# Fitting a nanobody to a CopG family protein

How can a binder cover oily and aromatic side chains while satisfying the charged groups beside them? That is the problem posed by a largely helical, glutamate-rich site on this target, a CopG family ribbon-helix-helix protein from Lachnospiraceae.

Target sequence: MEMKTISFKMTDEEIAMLDSEAKRANMSRSDYIRNNINNRAVSVIDKSKEFYQCLIKLNEAIEATELKMGCGELTFIREAEAMLWQQLYL

Starting nanobody: QVQLQESGGGLVQPGGSLRLSCAASGDTSSLYIRGWYRQSPGKQRELVATIFSSGRIIHVYSVKGRFTISRENAKNAWYLQMNSLKPEDTGVYYCHARDRGGRPSWGQGTQVTVSS

Modelled complex:
Amino acid sequence: MEMKTISFKMTDEEIAMLDSEAKRANMSRSDYIRNNINNRAVSVIDKSKEFYQCLIKLNEAIEATELKMGCGELTFIREAEAMLWQQLYL
Amino acid sequence: QVQLQESGGGLVQPGGSLRLSCAASGDTSSLYIRGWYRQSPGKQRELVATIFSSGRIIHVYSVKGRFTISRENAKNAWYLQMNSLKPEDTGVYYCHARDRGGRPSWGQGTQVTVSS
């Protein structure tokens, strides 16, 4: 299989961590990076699903509270809530 | 599977008004949120307004008092009434929906341009 070279920058601390982890695994720097990409679970999908369910629970709690207290008292909560719903997309 | 189609975008002068419409087709019975997002050039897509299945509404602060989301369940449609439009409101507006399980649906987008 044809291999292509890529380049990117890392901090000194990141390089030291990469080298330490690769050495423990008895791998080259390149092999360690490839192995982590190939074996790494994509946590964003799971996080996004769980986060959405939390947003649903939050909305339902706010709805129940507003029935008891009236809508106006929750204005600041609504603003923070909108910011949270925005994060679901990102 | 839900399909969404926006309409009502266009060019308008500052201070003007537009009404965006989103028509939904397919299995809309499980939708939990219906809403509007927008994307300005060089920026991330942002929430504008959401209406929950209960009828509860949230808006981002920048549009509060100027934009109103509403829905018409009999037509599987929801709307964004945009008043007192500003040049900052320029962007592509997308209707959006999700069911309770989190499955998203997006429209193709409609351009809104606020310019003198």
């Amino acid at each position: 299989m044809e291999m292509k070279t890529i380049s990117f920058k890392m901090t000194d601390e990141e390089i030291a961590m990469l080298d330490s982890e690769a050495k423990r695994a008895n791998m080259s720097r390149s092999d360690y990076i490839r192995n982590n990409i190939n074996n790494r679970a994509v946590s964003v999908i799971d996080k996004s699903k769980e986060f959405y369910q939390c947003l649903i629970k939050l909305n339902e709690a706010i709805e129940a509270t507003e029935l008891k207290m009236g809508c106006g008292e929750l204005t600041f909560i609504r603003e923070a809530e909108a910011m949270l719903w925005q994060q679901l997309y990102l | 599977q839900v399909q969404l189609q926006e309409s009502g975008g266009g060019l308008v002068q500052p201070g003007g008004s537009l009404r965006l419409s989103c028509a939904a087709s397919g299995d809309t019975s499980s939708l939990y949120i219906r809403g509007w997002y927008r994307q300005s050039p060089g920026k991330q897509r942002e929430l504008v307004a959401t209406i929950f299945s209960s009828g509860r509404i949230i808006h981002v602060y920048s549009v509060k008092g100027r934009f109103t989301i509403s829905r018409e369940n009999a037509k599987n449609a929801w709307y964004l009434q945009m008043n007192s439009l500003k040049p900052e409101d320029t962007g592509v507006y997308y209707c959006h929906a999700r069911d309770r399980g989190g499955r998203p649906s997006w429209g193709q987008g409609t351009q809104v341009t606020v310019s003198s």

All structures and binding effects here are computed, not measured, and may be mistaken. Numbering runs sequentially along each chain, with no antibody scheme. Substitutions are always in the binder, and each trial builds on and is compared with the best design so far.

## Trial 1

Binder F52, in the CDR2 loop, rests against target N59 and W85, while G102 in CDR3 grazes target Y52. Are F52->Y and G102->E favourable?

Prediction: Yes, favourable, and both are kept. The new tyrosine retains the ring's contacts and hydrogen-bonds to target E81 and W85, while E102 forms a salt bridge with target K49. Either pairing could explain the gain, despite some lost packing elsewhere.

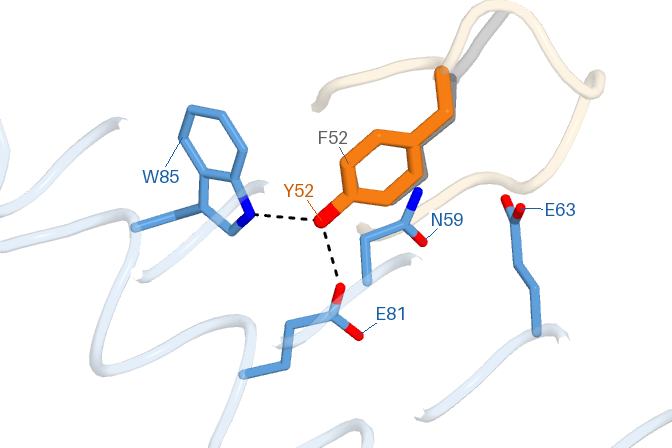
F52->Y, with the old side chain gray, the new one orange, and target N59, E63, E81 and W85 blue. Each close-up shows one of several predicted models, with close polar atoms joined by dashes; the text goes by what most predictions agree on, which may be fewer bonds.

## Trial 2

I33 in CDR1 touches target W85. R98 in CDR3 lies against target Y52 and hydrogen-bonds to target Y89. What verdict would you give I33->M with R98->A?

Prediction: Strongly unfavourable; expected binding drops, and no reliable bound arrangement emerges. Alanine cannot reach as arginine does, a plausible cause, though neither substitution is tested alone.

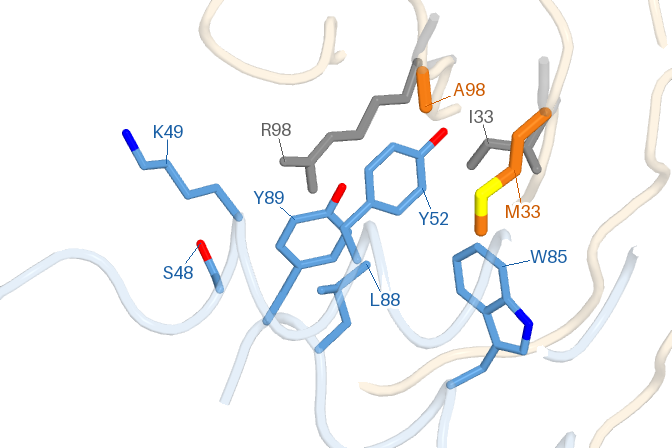
R98->A and I33->M overlaid on the earlier pose, near target Y52, W85 and Y89.

## Trial 3

I58 in CDR2 contacts target E81 and W85, and R98 spans target Y52 and Y89. How do I58->L and R98->K affect recognition?

Prediction: Recognition suffers greatly, leaving the binder's placement uncertain. Lysine keeps the charge but lacks arginine's flat guanidinium group, and leucine branches differently from isoleucine, so shape may matter.

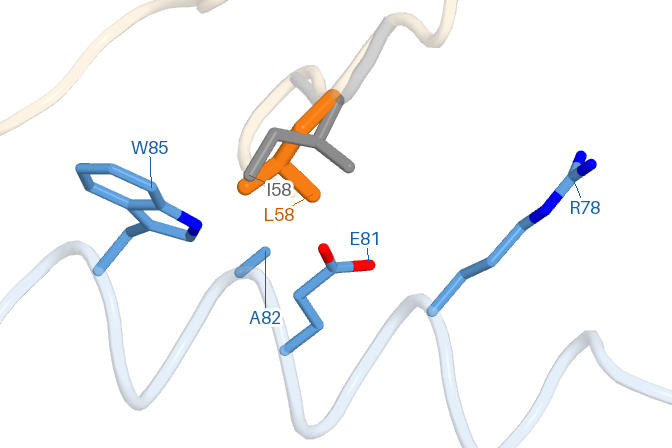
I58->L overlaid on the earlier pose, near target E81, A82 and W85.

## Trial 4

Binder Y52 hydrogen-bonds to target E81 and W85. R100 in CDR3 contacts target Q53 and I56 and pairs with target E60. Would Y52->R and R100->Y help?

Prediction: No, they are very unfavourable, and no convincing complex forms. Losing the ring against target W85, the salt bridge to target E60, or both may be responsible.

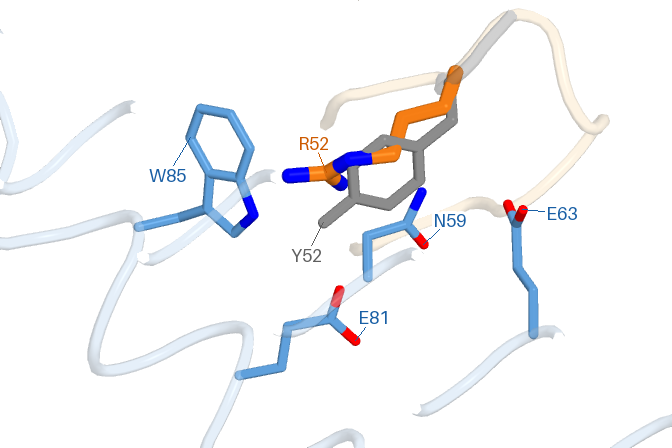
Y52->R overlaid on the earlier pose, near target N59, E81 and W85.

## Trial 5

Y32 in CDR1 and R56 in CDR2 both hydrogen-bond to target N59, and R56 also pairs with target E81. In CDR3, the backbone of D99 bonds to target Y52. How would you judge Y32->F, R56->L and D99->Y?

Prediction: Unfavourable; modelled binding falls steeply, with no dependable pose. Removing the hydroxyl and guanidinium groups may leave polar target residues without partners.

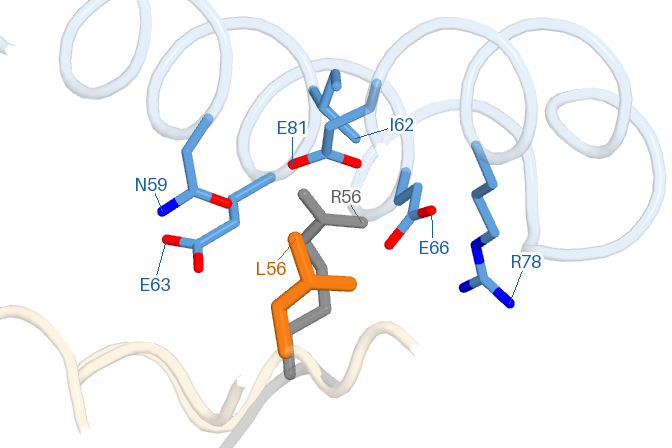
R56->L overlaid on the earlier pose, near target N59, I62 and E81.

## Trial 6

R56 also touches target I62 and sits near the like charge of target R78. H96 in CDR3 hydrogen-bonds to target Y89. What do R56->F and H96->L do to recognition?

Prediction: It suffers badly, and the binder cannot be placed reliably. Any relief from repulsion is perhaps outweighed by the polar bonds these hydrophobic replacements cannot make.

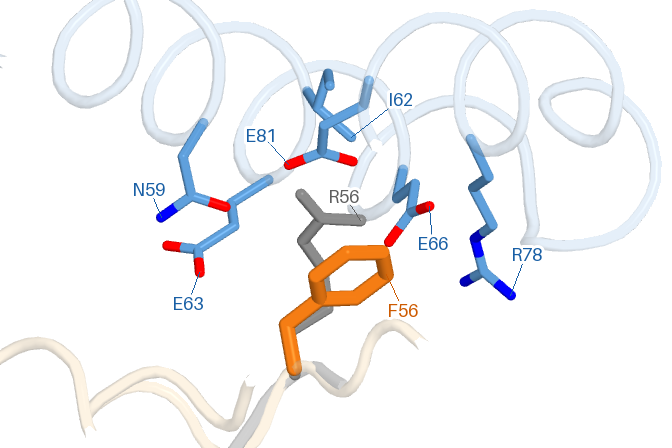
R56->F overlaid on the earlier pose, near target I62, R78 and E81.

## Trial 7

S54 in CDR2 hydrogen-bonds to target E63, while nearby R56 pairs with target E81. Is S54->K with R56->I a favourable change?

Prediction: No, it is far worse, with no trustworthy pose. A positive charge placed two residues away apparently cannot replace what serine and arginine provide together.

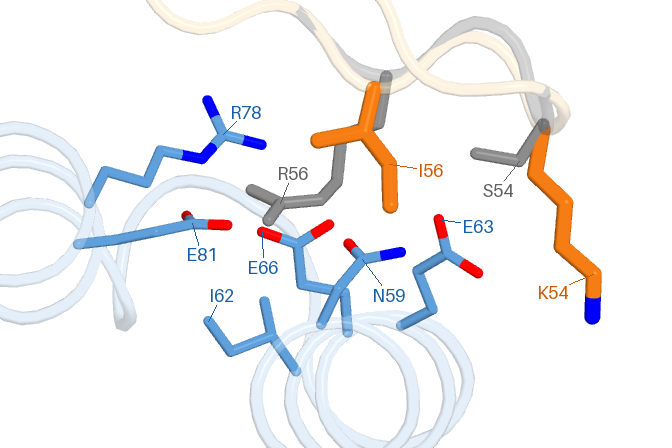
R56->I and S54->K overlaid on the earlier pose, near target E63, E66 and E81.

## Trial 8

Binder Y32 leans on target I56, binder Y52 leans on target W85, and S54 bonds to target E63. What is your verdict on Y32->E, Y52->D and S54->Y?

Prediction: Unfavourable; computed binding drops sharply, and the complex is unresolved. Trading two rings for acids probably sacrifices packing and repels nearby target glutamates.

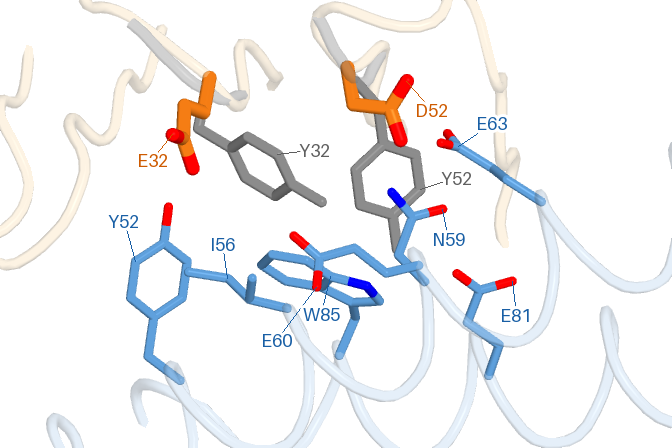
Y52->D and Y32->E overlaid on the earlier pose, near target I56, E60, E81 and W85.

## Trial 9

I57 in CDR2 has no lasting target contact, and P104 in CDR3 rests on target Y89. How does recognition respond to I57->T and P104->I?

Prediction: Recognition improves, and both carry forward. T57 only brushes target E73, as I104 does target Y89. R56 gives up target N59, I62 and E81 and now lies against target E63. These contacts do not clearly explain the gain.

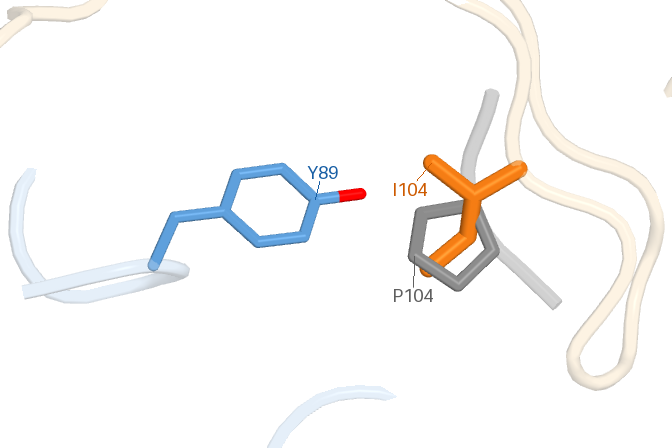
P104->I beside target Y89.

## Trial 10

R56 now pairs with target E66, T57 grazes target E73, and G101 in CDR3 skims target Y52 and Q53. Are R56->S, T57->I and G101->D favourable?

Prediction: No, strongly unfavourable. S56 hydrogen-bonds to target E63 and R78, I57 finds no steady partner, and D101 just brushes target Q53. The cost may lie in the lost salt bridge, or in binder Y37 and H96 parting from target Y89.

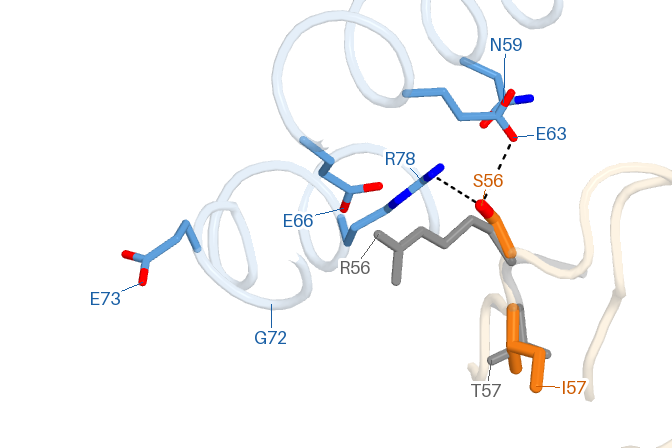
R56->S and T57->I near target E63, E66, E73 and R78.

## Trial 11

I33 touches target W85, I58 lies against target E81, A82 and W85, and R103 in CDR3 has no steady partner. What verdict fits I33->M, I58->Q and R103->N?

Prediction: Favourable; expected binding rises, and all three are kept. M33 reaches both target Y52 and W85. Q58 hydrogen-bonds to target E81 and the backbone of target R78, although binder Y52 loses its bond to that glutamate. N103 stays free. Wider packing and better polar matching may both contribute. Methionine's acceptance here also points to R98->A as the likelier problem in trial 2.

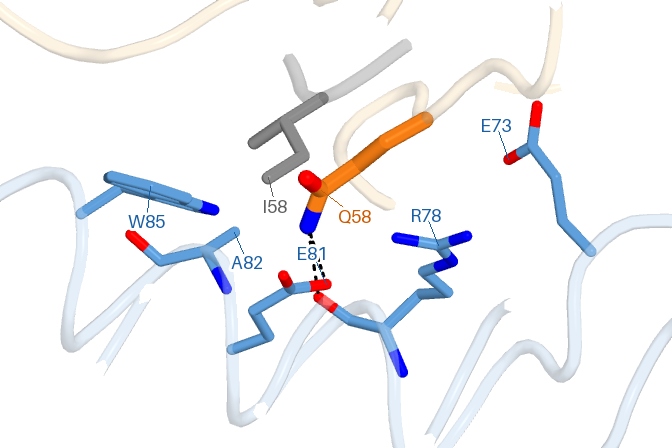
I58->Q near target R78, E81, A82 and W85.

## Trial 12

Y32 contacts target I56 and N59, T57 now hydrogen-bonds to target E73, and the D99 backbone bonds to target Y52. What happens to recognition with Y32->F, T57->I and D99->T?

Prediction: It suffers severely, and no clear pose emerges. Losing the hydroxyls at binder positions 32 and 57 could matter, as could a reshaped CDR3.

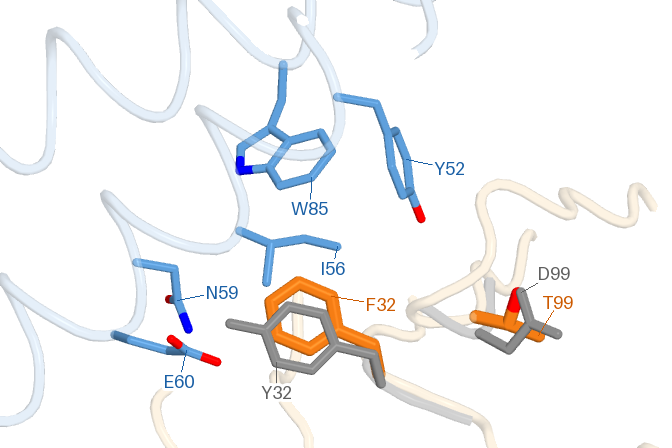
Y32->F and D99->T near target Y52, I56 and N59.

## Trial 13

S54 bonds to target E63, R56 to target E66 and the target C71 backbone, and T57 to target E73. Would you call S54->Y, R56->A and T57->I favourable?

Prediction: No, they are far worse, and the binding arrangement is uncertain. Together they probably dismantle CDR2's polar network with this acidic patch.

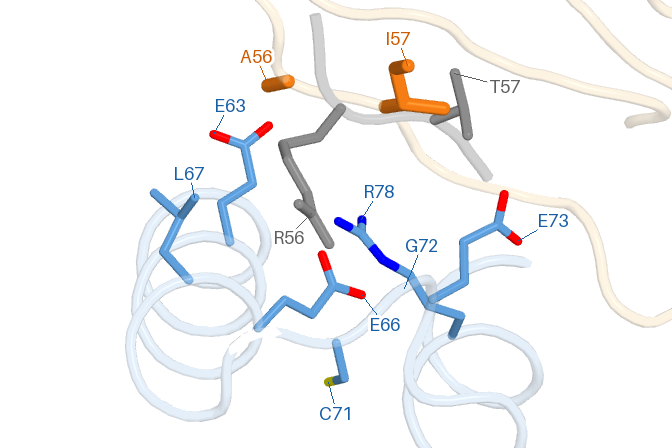
R56->A and T57->I overlaid on the earlier pose, near target E66, C71 and E73.

## Trial 14

R56 and T57 engage that same patch, while G101 lightly touches target Y52. How would you rate R56->L, T57->L and G101->L?

Prediction: Unfavourable; modelled binding falls a long way, without a credible pose. Leucine offers carboxylates no hydrogen bonds, and replacing glycine might also restrict the loop.

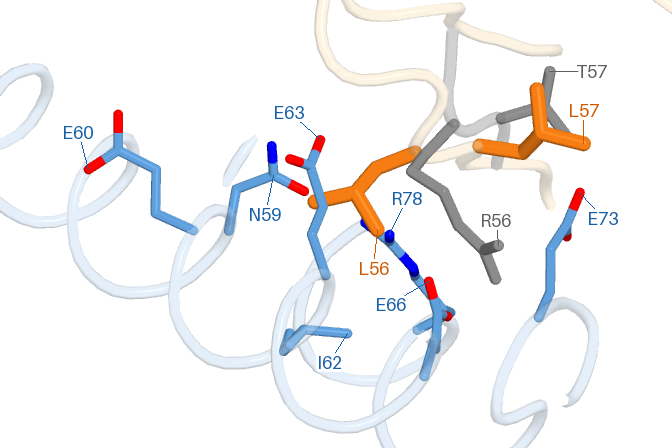
R56->L and T57->L overlaid on the earlier pose, near target E63, E66 and E73.

## Trial 15

G101 grazes target Y52, and E102 forms a salt bridge with target K49. How do G101->N and E102->M affect recognition?

Prediction: Recognition suffers. N101 still only grazes target Y52, while M102 lies against target S48, K49 and Y52. This packing seemingly fails to repay the lost salt bridge and other contacts, including that of M33 with target Y52.

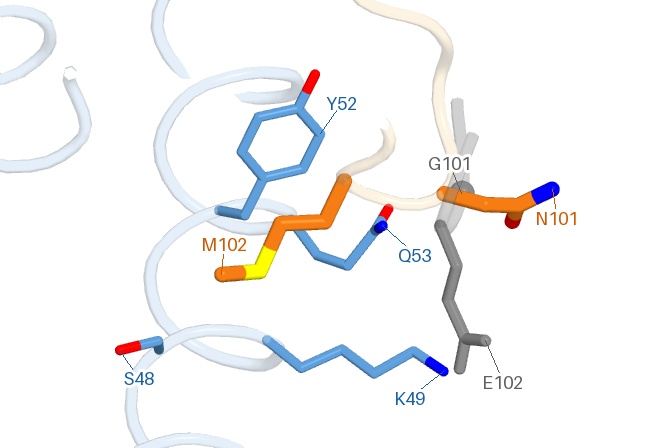
E102->M and G101->N near target S48, K49, Y52 and Q53.

## Trial 16

Y32 rests on target I56 and bonds to target N59, while R56 engages target E63, E66 and C71. Are Y32->V and R56->K favourable?

Prediction: No, they are very unfavourable, with no reliable placement. Valine lacks tyrosine's ring and hydroxyl, and lysine may not reproduce arginine's hydrogen bonds. Either could be responsible.

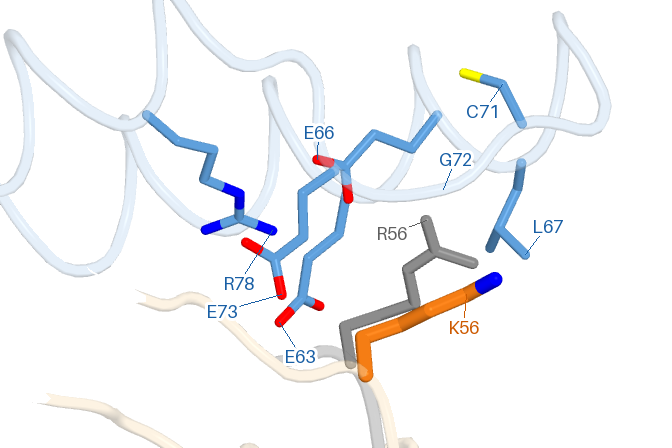
R56->K overlaid on the earlier pose, near target E63, E66 and C71.

## What this target wants

The best design combines trials 1, 9 and 11: F52->Y, G102->E, I57->T, P104->I, I33->M, I58->Q and R103->N. It is predicted to bind far better than the start, through a confidently modelled interface.

Final sequence: QVQLQESGGGLVQPGGSLRLSCAASGDTSSLYMRGWYRQSPGKQRELVATIYSSGRTQHVYSVKGRFTISRENAKNAWYLQMNSLKPEDTGVYYCHARDRGENISWGQGTQVTVSS

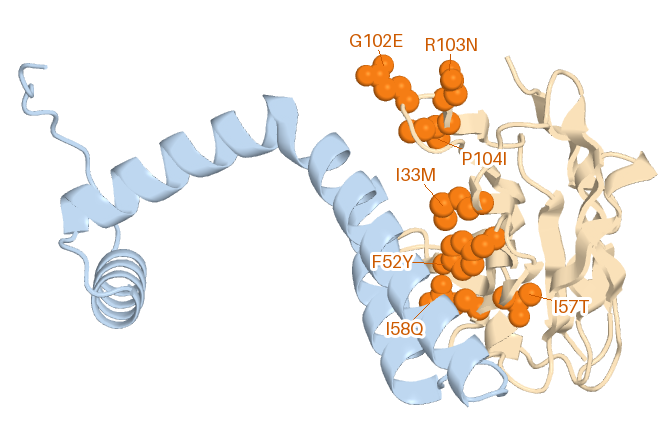
The final complex, with the target pale blue, the binder pale orange and substituted side chains as orange spheres.

The predictions favour aromatic or long side chains over the target's hydrophobic residues. Binder M33, L47 and Y52 cover target W85, and binder Y32 covers target I56. Binder Y37, H96, I104 and W106 surround target Y89, while binder R98 links that ring to target Y52.

Around this core, they favour matched polar partners. In CDR2, the hydroxyls of S54 and T57, the guanidinium of R56 and the amide of Q58 meet target E63, E73, E66 and E81, respectively. In CDR3, R100 and E102 complement the charges of target E60 and K49.

The predictions argue against making CDR2's polar positions hydrophobic, trading the contacting tyrosines for acids, or assuming lysine can stand in for arginine. Every variant replacing binder Y32, R56 or R98 fares far worse, but substitutions always come in groups, so each position's importance remains an inference.